Mutations in a minibinder against a bacterial DUF1805 protein

The target was a bacterial DUF1805 domain-containing protein.

Target sequence: MIKVKKIRAGKRFVEALWVKLQSKNFILLRGARGYVMCGYLNLKAAEKFKDTAVKITGASTIEEALRTRVASCTSPARRLGIYKGQPIKEVLKIIA

Starting binder sequence: MSEEEKLEKSFEKVMKGMMDGGEISDELKKDMKEVFELAKKNKLSDEELKLILSFFKIMIKMLA

Folding the sequences together gives this model.
């Protein structure tokens, strides 16, 4: 099953993609300035391409992703004030 | 099998191909095209298709 929805982040929105996979669900939260992705993200590669990328783990639903915190992120994300342990709801306002 | 199940399986096939490979093959490109064809059959909106495309562009960078 594939689900797409918009999530309000202050005055802007991010787009959420959720895909049901056999072992775990894939989640992407895409804003104009960066993205949050579940554990499939190769952060080393994202860093090489200078993406504003944020990794989360352990979320199976969009709602769980919204309640979790940054597991790790790229240098461009850190330059925007994103940090390990930061609530994802705050991150969405930065990348929206 | 329903059109929704076909779309789900085609997306899983792309995800597995990306996780297994270190490069963008012709087979992976073909599988991505199938996702878009099935997404259209499932009447996903242009906005939804653009989100899937954005995701594939991100993943292609990860394979490079």
């Amino acid at each position: 099953m594939i689900k797409v929805k918009k999530i309000r982040a202050g005055k802007r929105f991010v787009e959420a993609l959720w895909v049901k996979l056999q072992s775990k669900n894939f989640i992407l939260l895409r804003g104009a300035r960066g993205y949050v992705m579940c554990g499939y993200l190769n952060l080393k590669a994202a860093e090489k391409f200078k993406d504003t990328a944020v990794k989360i783990t352990g979320a199976s639903t969009i709602e769980e992703a919204l309640r979790t915190r940054v597991a790790s992120c790229t240098s461009p994300a850190r330059r925007l004030g994103i940090y390990k342990g930061q609530p994802i709801k705050e991150v969405l306002k930065i990348i929206a | 099998m329903s059109e929704e199940e076909k779309l789900e399986k085609s997306f899983e096939k792309v995800m597995k191909g990306m996780m297994d490979g270190g490069e963008i093959s012709d087979e992976l490109k073909k599988d991505m095209k199938e996702v878009f064809e099935l997404a259209k059959k499932n009447k996903l909106s242009d906005e939804e298709l653009k989100l899937i495309l954005s995701f594939f562009k991100i993943m292609i960078k990860m394979l490079a």

However plausible, the structures and binding effects described here were all computed, not measured.

The first mutant changed binder Glu48 to Lys, Leu51 to Met and Ser54 to Ala, and was more likely to bind, by the model. All three sat in helix 3. Lys48 kept the contact with target Val4 and added a hydrogen bond to the Ile2 backbone, while the flexible Met51 extended leucine's reach to target Ala16 and Leu28. Ala54 lay against target Arg30 without serine's hydrogen bond. Broader packing may have outweighed that loss, and this mutant became the current lead.

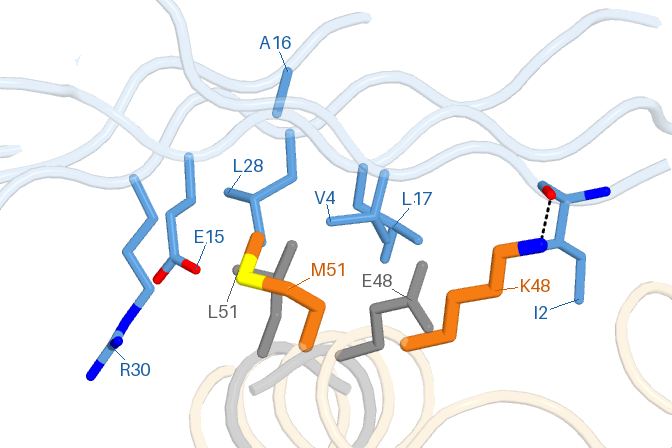
Leu51 to Met and Glu48 to Lys near target Ile2, Val4 and Leu17, with old side chains gray, new ones orange and target residues blue. Each close-up shows one of several predicted models, with close polar atoms joined by dashes; only those that persist from model to model count as bonds in the text.

Mutating Ile52 to Glu and Lys61 to Gln in the current lead was predicted to be strongly deleterious. Ile52 had grazed target Ile2 and Leu17, and Lys61 had rested on target Phe49 while forming a salt bridge with Asp51. The mutant could not be placed reliably, so a charge near nonpolar residues and a lost ion pair were only possible explanations.

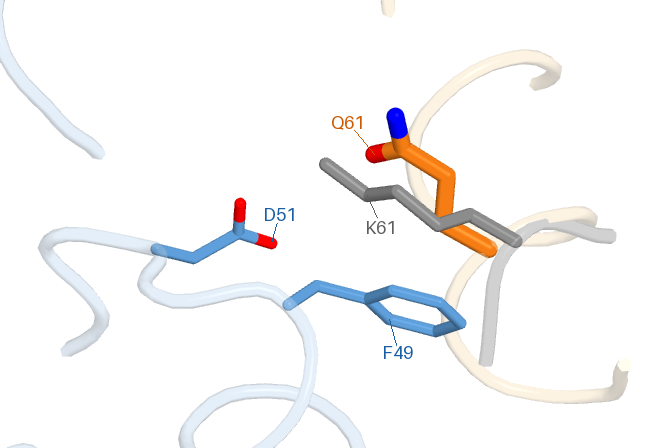
Lys61 to Gln, with target Phe49 and Asp51.

With Met19 to Ala, Met62 to Gln and Ala64 to Gln, the binder was far more likely to bind, by the model. Gln62, late in helix 3, stayed against target Ala45 and Ala46, left Leu41, and hydrogen-bonded to Tyr35 and Asp51, suggesting that an amide suited this partly polar patch. Ala19 lost methionine's contact with target Tyr40, and the terminal Gln64 only brushed target Lys48 and Phe49. All three mutations entered the current lead, their contributions unseparated.

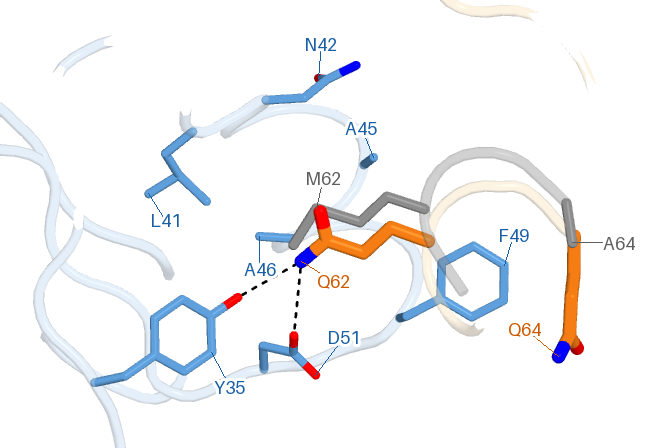
Met62 to Gln and Ala64 to Gln, with target Tyr35, Phe49 and Asp51.

Binder Glu12 to Thr with Lys61 to Met was predicted to be highly deleterious. In helix 1, the shorter Thr12 lost contact with target Leu21 and the hydrogen bond to the Gln22 backbone. Met61 still lay on target Phe49 but could not pair with the charge of Asp51, and binder Gln62 lost its bond to target Tyr35. Packing apparently could not replace these polar links.

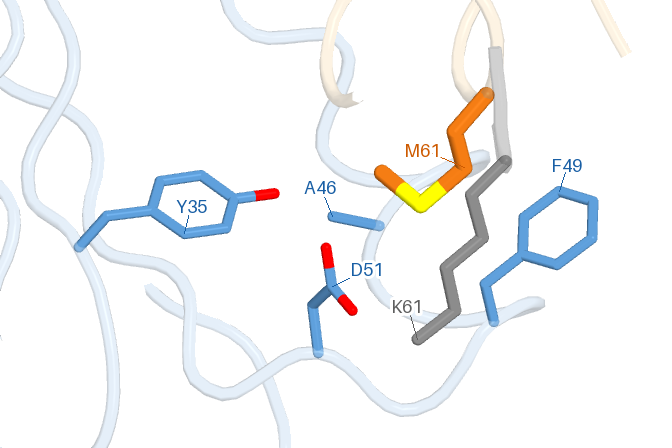
Lys61 to Met, with target Ala46, Phe49 and Asp51.

Changing Phe11 to Tyr and Met15 to Ile in helix 1 left the binder much less likely to bind, by the model. Tyr11 held target Val19 but traded Leu21 for Ile2, while Ile15 held target Tyr40 but traded Phe26 for Leu21. The added hydroxyl, the branched side chain or both may have fitted this nonpolar surface poorly.

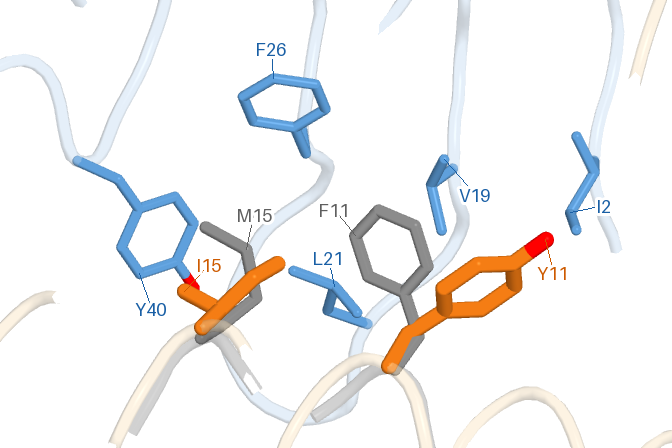
Phe11 to Tyr and Met15 to Ile, with target Val19, Leu21, Phe26 and Tyr40.

The next mutant combined binder Glu8 to Met, Gly21 to Asn and Phe55 to Val, and its predicted effect was strongly deleterious. Met8 gave up the hydrogen bond to the target Met1 backbone, and loop position 21 made no lasting contact before or after. Val55 kept target Phe26 and exchanged Met37 for Leu28. Binder Gln62 also lost its bonds to target Tyr35 and Asp51, so the cost may have been spread across the interface.

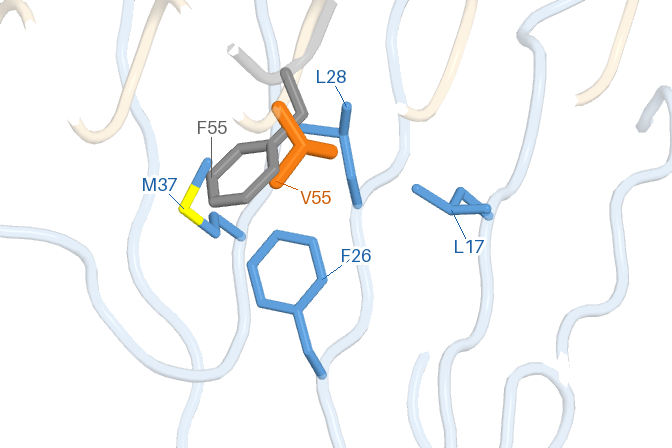
Phe55 to Val, with target Phe26, Leu28 and Met37.

Glu4 to Ile and Gln64 to Tyr, at opposite ends of the binder, made binding far less likely, by the model. Tyr64 settled onto target Phe49, which glutamine had only skimmed. Ile4, however, lost the hydrogen bond to the target Met1 backbone, and binder Leu7 and Lys48 no longer lay against target Ile2. The hold on the target's N-terminus seemed to matter more than the new aromatic contact.

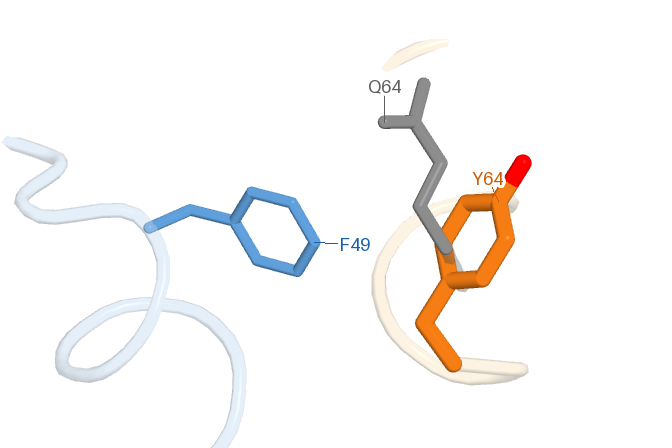
Gln64 to Tyr, with target Phe49.

Binder Gly17 to Ala with Phe55 to Val was predicted to be beneficial. Position 17 made no stable target contact either way, though alanine may have steadied helix 1. The smaller Val55 kept target Phe26 and released Met37. Meanwhile, binder Glu12 gained hydrogen bonds to the backbone and side chain of target Ser23, and binder Ala19 met target Tyr40. This became the current lead, which suggested that valine alone did not explain the earlier Val55 mutant's result.

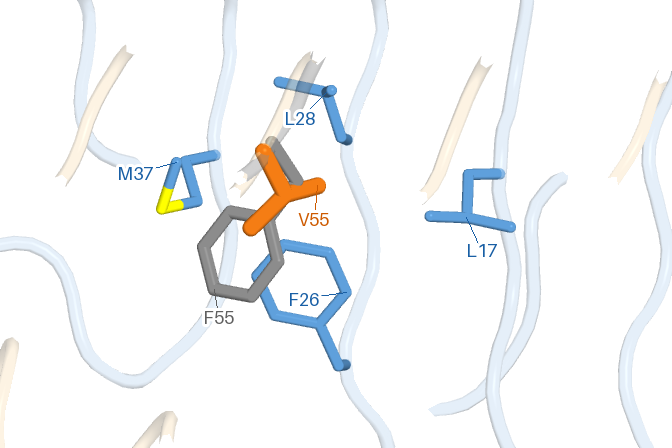
Phe55 to Val, with target Leu17, Phe26 and Met37.

A mutant carrying binder Glu12 to Asn and Leu44 to Tyr was less likely to bind than this new lead, by the model. Asn12 still touched target Leu21 but lost the hydrogen bonds to Gln22 and Ser23, perhaps for lack of reach. In the loop, Tyr44 contacted target Ile2 as leucine had. Binder Phe11 also slipped off target Leu21 and Phe26.

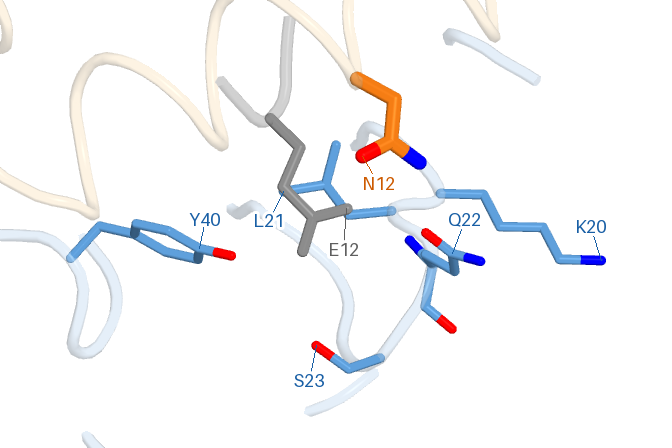
Glu12 to Asn, with target Leu21, Gln22 and Ser23.

For binder Glu8 to Leu and Lys61 to Tyr, the predicted effect was deleterious. Leu8 replaced the hydrogen bond to target Met1 with a nonpolar contact on Ile2. Tyr61 hardly reached target Phe49 and offered Asp51 no salt bridge. Lysine probably suited that spot because it combined a hydrocarbon stem with a charged tip.

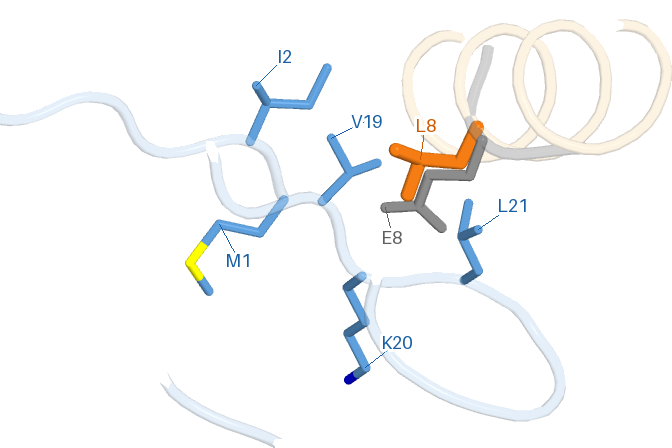
Glu8 to Leu, with target Met1 and Ile2.

Pairing binder Glu8 to Met with Leu44 to Tyr lowered the modelled likelihood of binding. Met8 lay against target Met1 and Ile2, and Tyr44 retained the contact with target Ile2. Yet neither position 8 nor binder Glu4 now hydrogen-bonded to the target Met1 backbone, a loss that the added packing apparently did not repay.

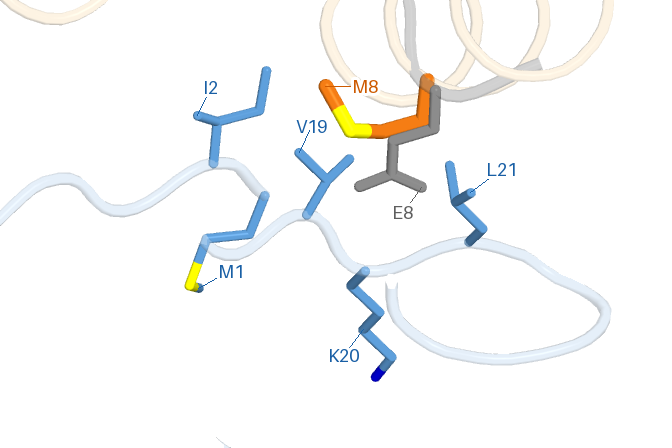
Glu8 to Met, with target Met1, Ile2 and Val19.

Together, binder Glu8 to Met, Glu12 to Asn and Leu63 to Gly were predicted to be deleterious. Met8 again swapped a hydrogen bond for packing on target Met1 and Ile2. Asn12 bonded to target Gln22 but lost Leu21 and Ser23. Position 63 had no persistent target contact, although glycine could have loosened the end of helix 3.

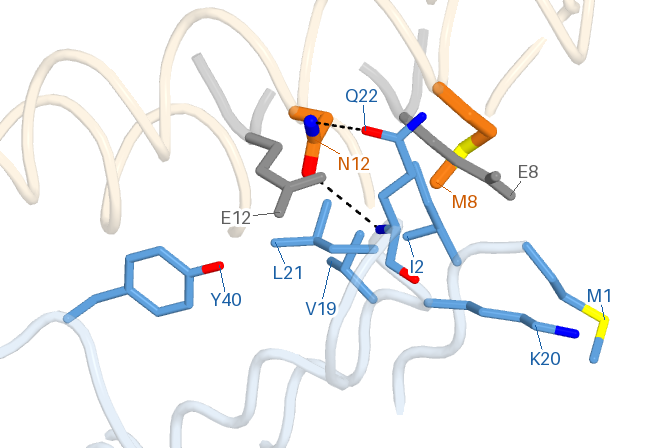
Glu12 to Asn and Glu8 to Met, with target Met1, Ile2 and Gln22.

Glu12 to Asn, Glu47 to Ala and Lys50 to Arg gave a binder much less likely to bind, by the model. Ala47 removed a negative charge near target Glu15 but had little contact left with Val4. Arg50 formed a salt bridge with target Glu15, where lysine had made no lasting contact. Despite these seemingly favorable charges, the binder shifted: Asn12 merely grazed target Ile2, and binder Glu4 and Glu8 lost their bonds to target Met1.

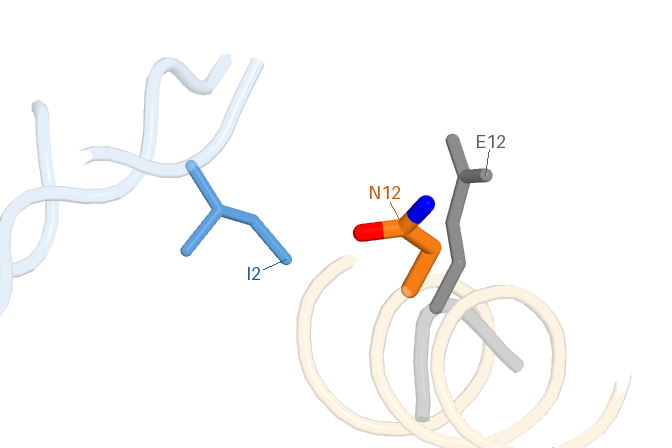
Glu12 to Asn near target Ile2, with the old binder laid onto the new pose.

Binder Glu8 to Gln plus Glu12 to Asn had a deleterious predicted effect. Gln8 left the target Met1 backbone for Lys20, and Asn12 hydrogen-bonded to target Tyr40 instead of Gln22 and Ser23. Since glutamine matches glutamate in length, charge may have mattered at position 8, though this pair did not isolate it.

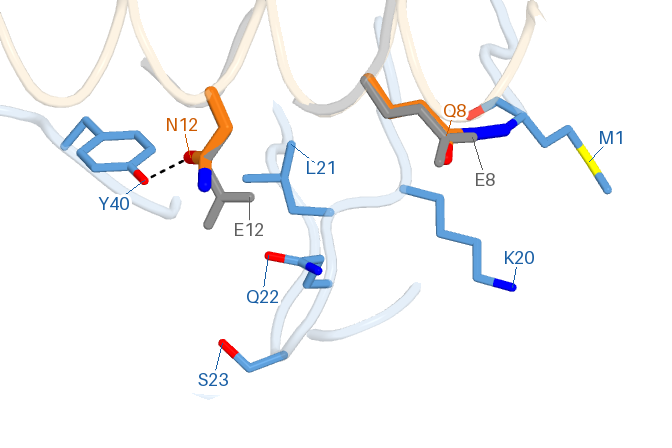
Glu12 to Asn and Glu8 to Gln, with target Met1, Lys20, Ser23 and Tyr40.

With Glu12 to Asn and the reversion of Lys48 to Glu, the binder became less likely to bind, by the model. Asn12 again turned from target Gln22 and Ser23 to Tyr40. Glu48 kept target Val4 but lost both the packing and the backbone hydrogen bond at Ile2. Either change could have been responsible.

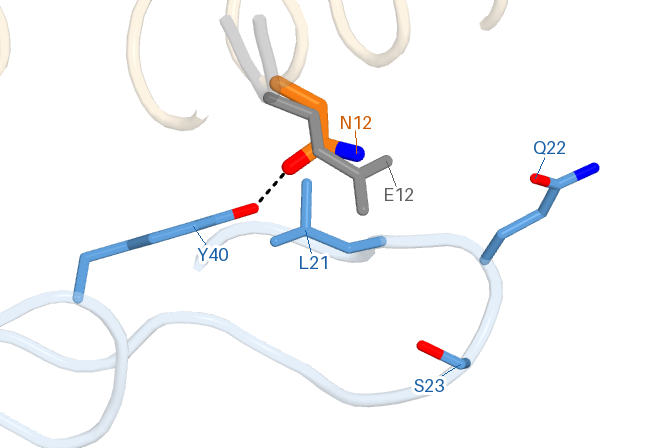
Glu12 to Asn, with target Gln22, Ser23 and Tyr40.

Combining binder Glu8 to Met, Glu12 to Asn and Glu47 to Ala was predicted to be severely deleterious. The hydrogen bonds from positions 8 and 12 vanished, leaving Met8 just brushing target Ile2 and Asn12 without a stable partner. Ala47 scarcely met target Val4 and Glu15. Both mutants with Ala47 fared very poorly, hinting that glutamate's packing was worth its nearby like charge.

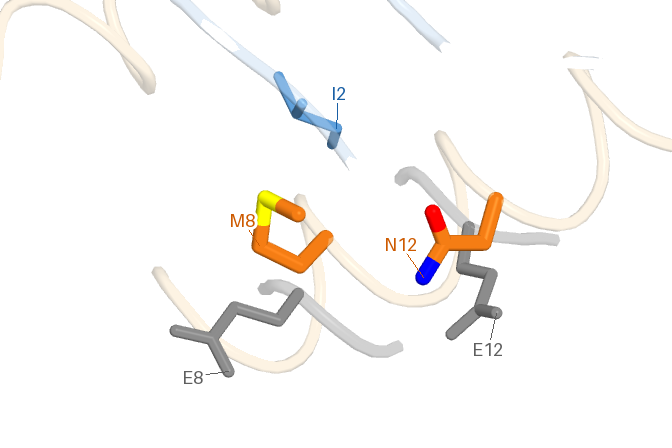
Glu12 to Asn and Glu8 to Met near target Ile2, with the old binder overlaid on the new pose.

The best design was therefore the eighth mutant, which carried Gly17 to Ala, Met19 to Ala, Glu48 to Lys, Leu51 to Met, Ser54 to Ala, Phe55 to Val, Met62 to Gln and Ala64 to Gln. By the model, it was far more likely to bind than the starting design, and its interface was predicted with confidence.

Final binder sequence: MSEEEKLEKSFEKVMKAMADGGEISDELKKDMKEVFELAKKNKLSDEKLKMILAVFKIMIKQLQ

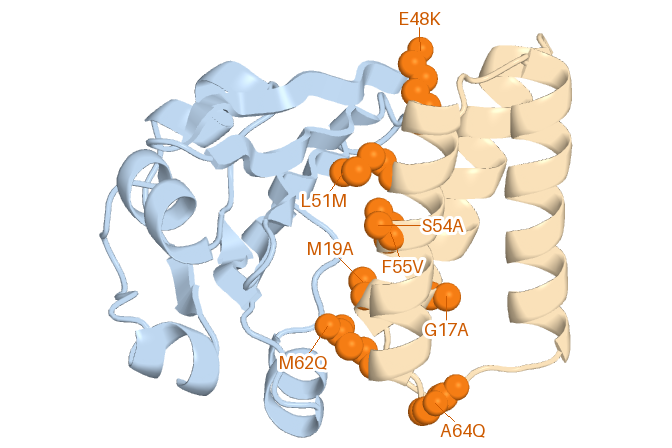
The final complex, with the target pale blue, the binder pale orange and side chains that differ from the start as orange spheres.

In binder helix 1, the predictions favored glutamates at positions 4 and 8 for the target Met1 backbone, and at 12 for target Gln22 and Ser23. Nonpolar Leu7, Phe11, Met15 and Met18 on that helix covered target Ile2, Val19, Leu21, Phe26, Met37, Tyr40 and Leu41, while the backbone of binder Ala19 bonded to target Tyr40 and Asn42. In helix 3, they favored Glu47 and Lys48 against the target's Ile2 and Val4 strand, and nonpolar residues at 51, 54, 55 and 58, with valine sufficient at 55. They also favored Lys61 for target Phe49 and Asp51, and Gln62 for target Tyr35 and Asp51. Because mutations always came in groups, each preference remained an inference. On that footing, the predictions argued against replacing binder Glu12, Glu47 or Lys61, altering Phe11 and Met15 together, or trading the polar anchors for extra hydrophobic contact.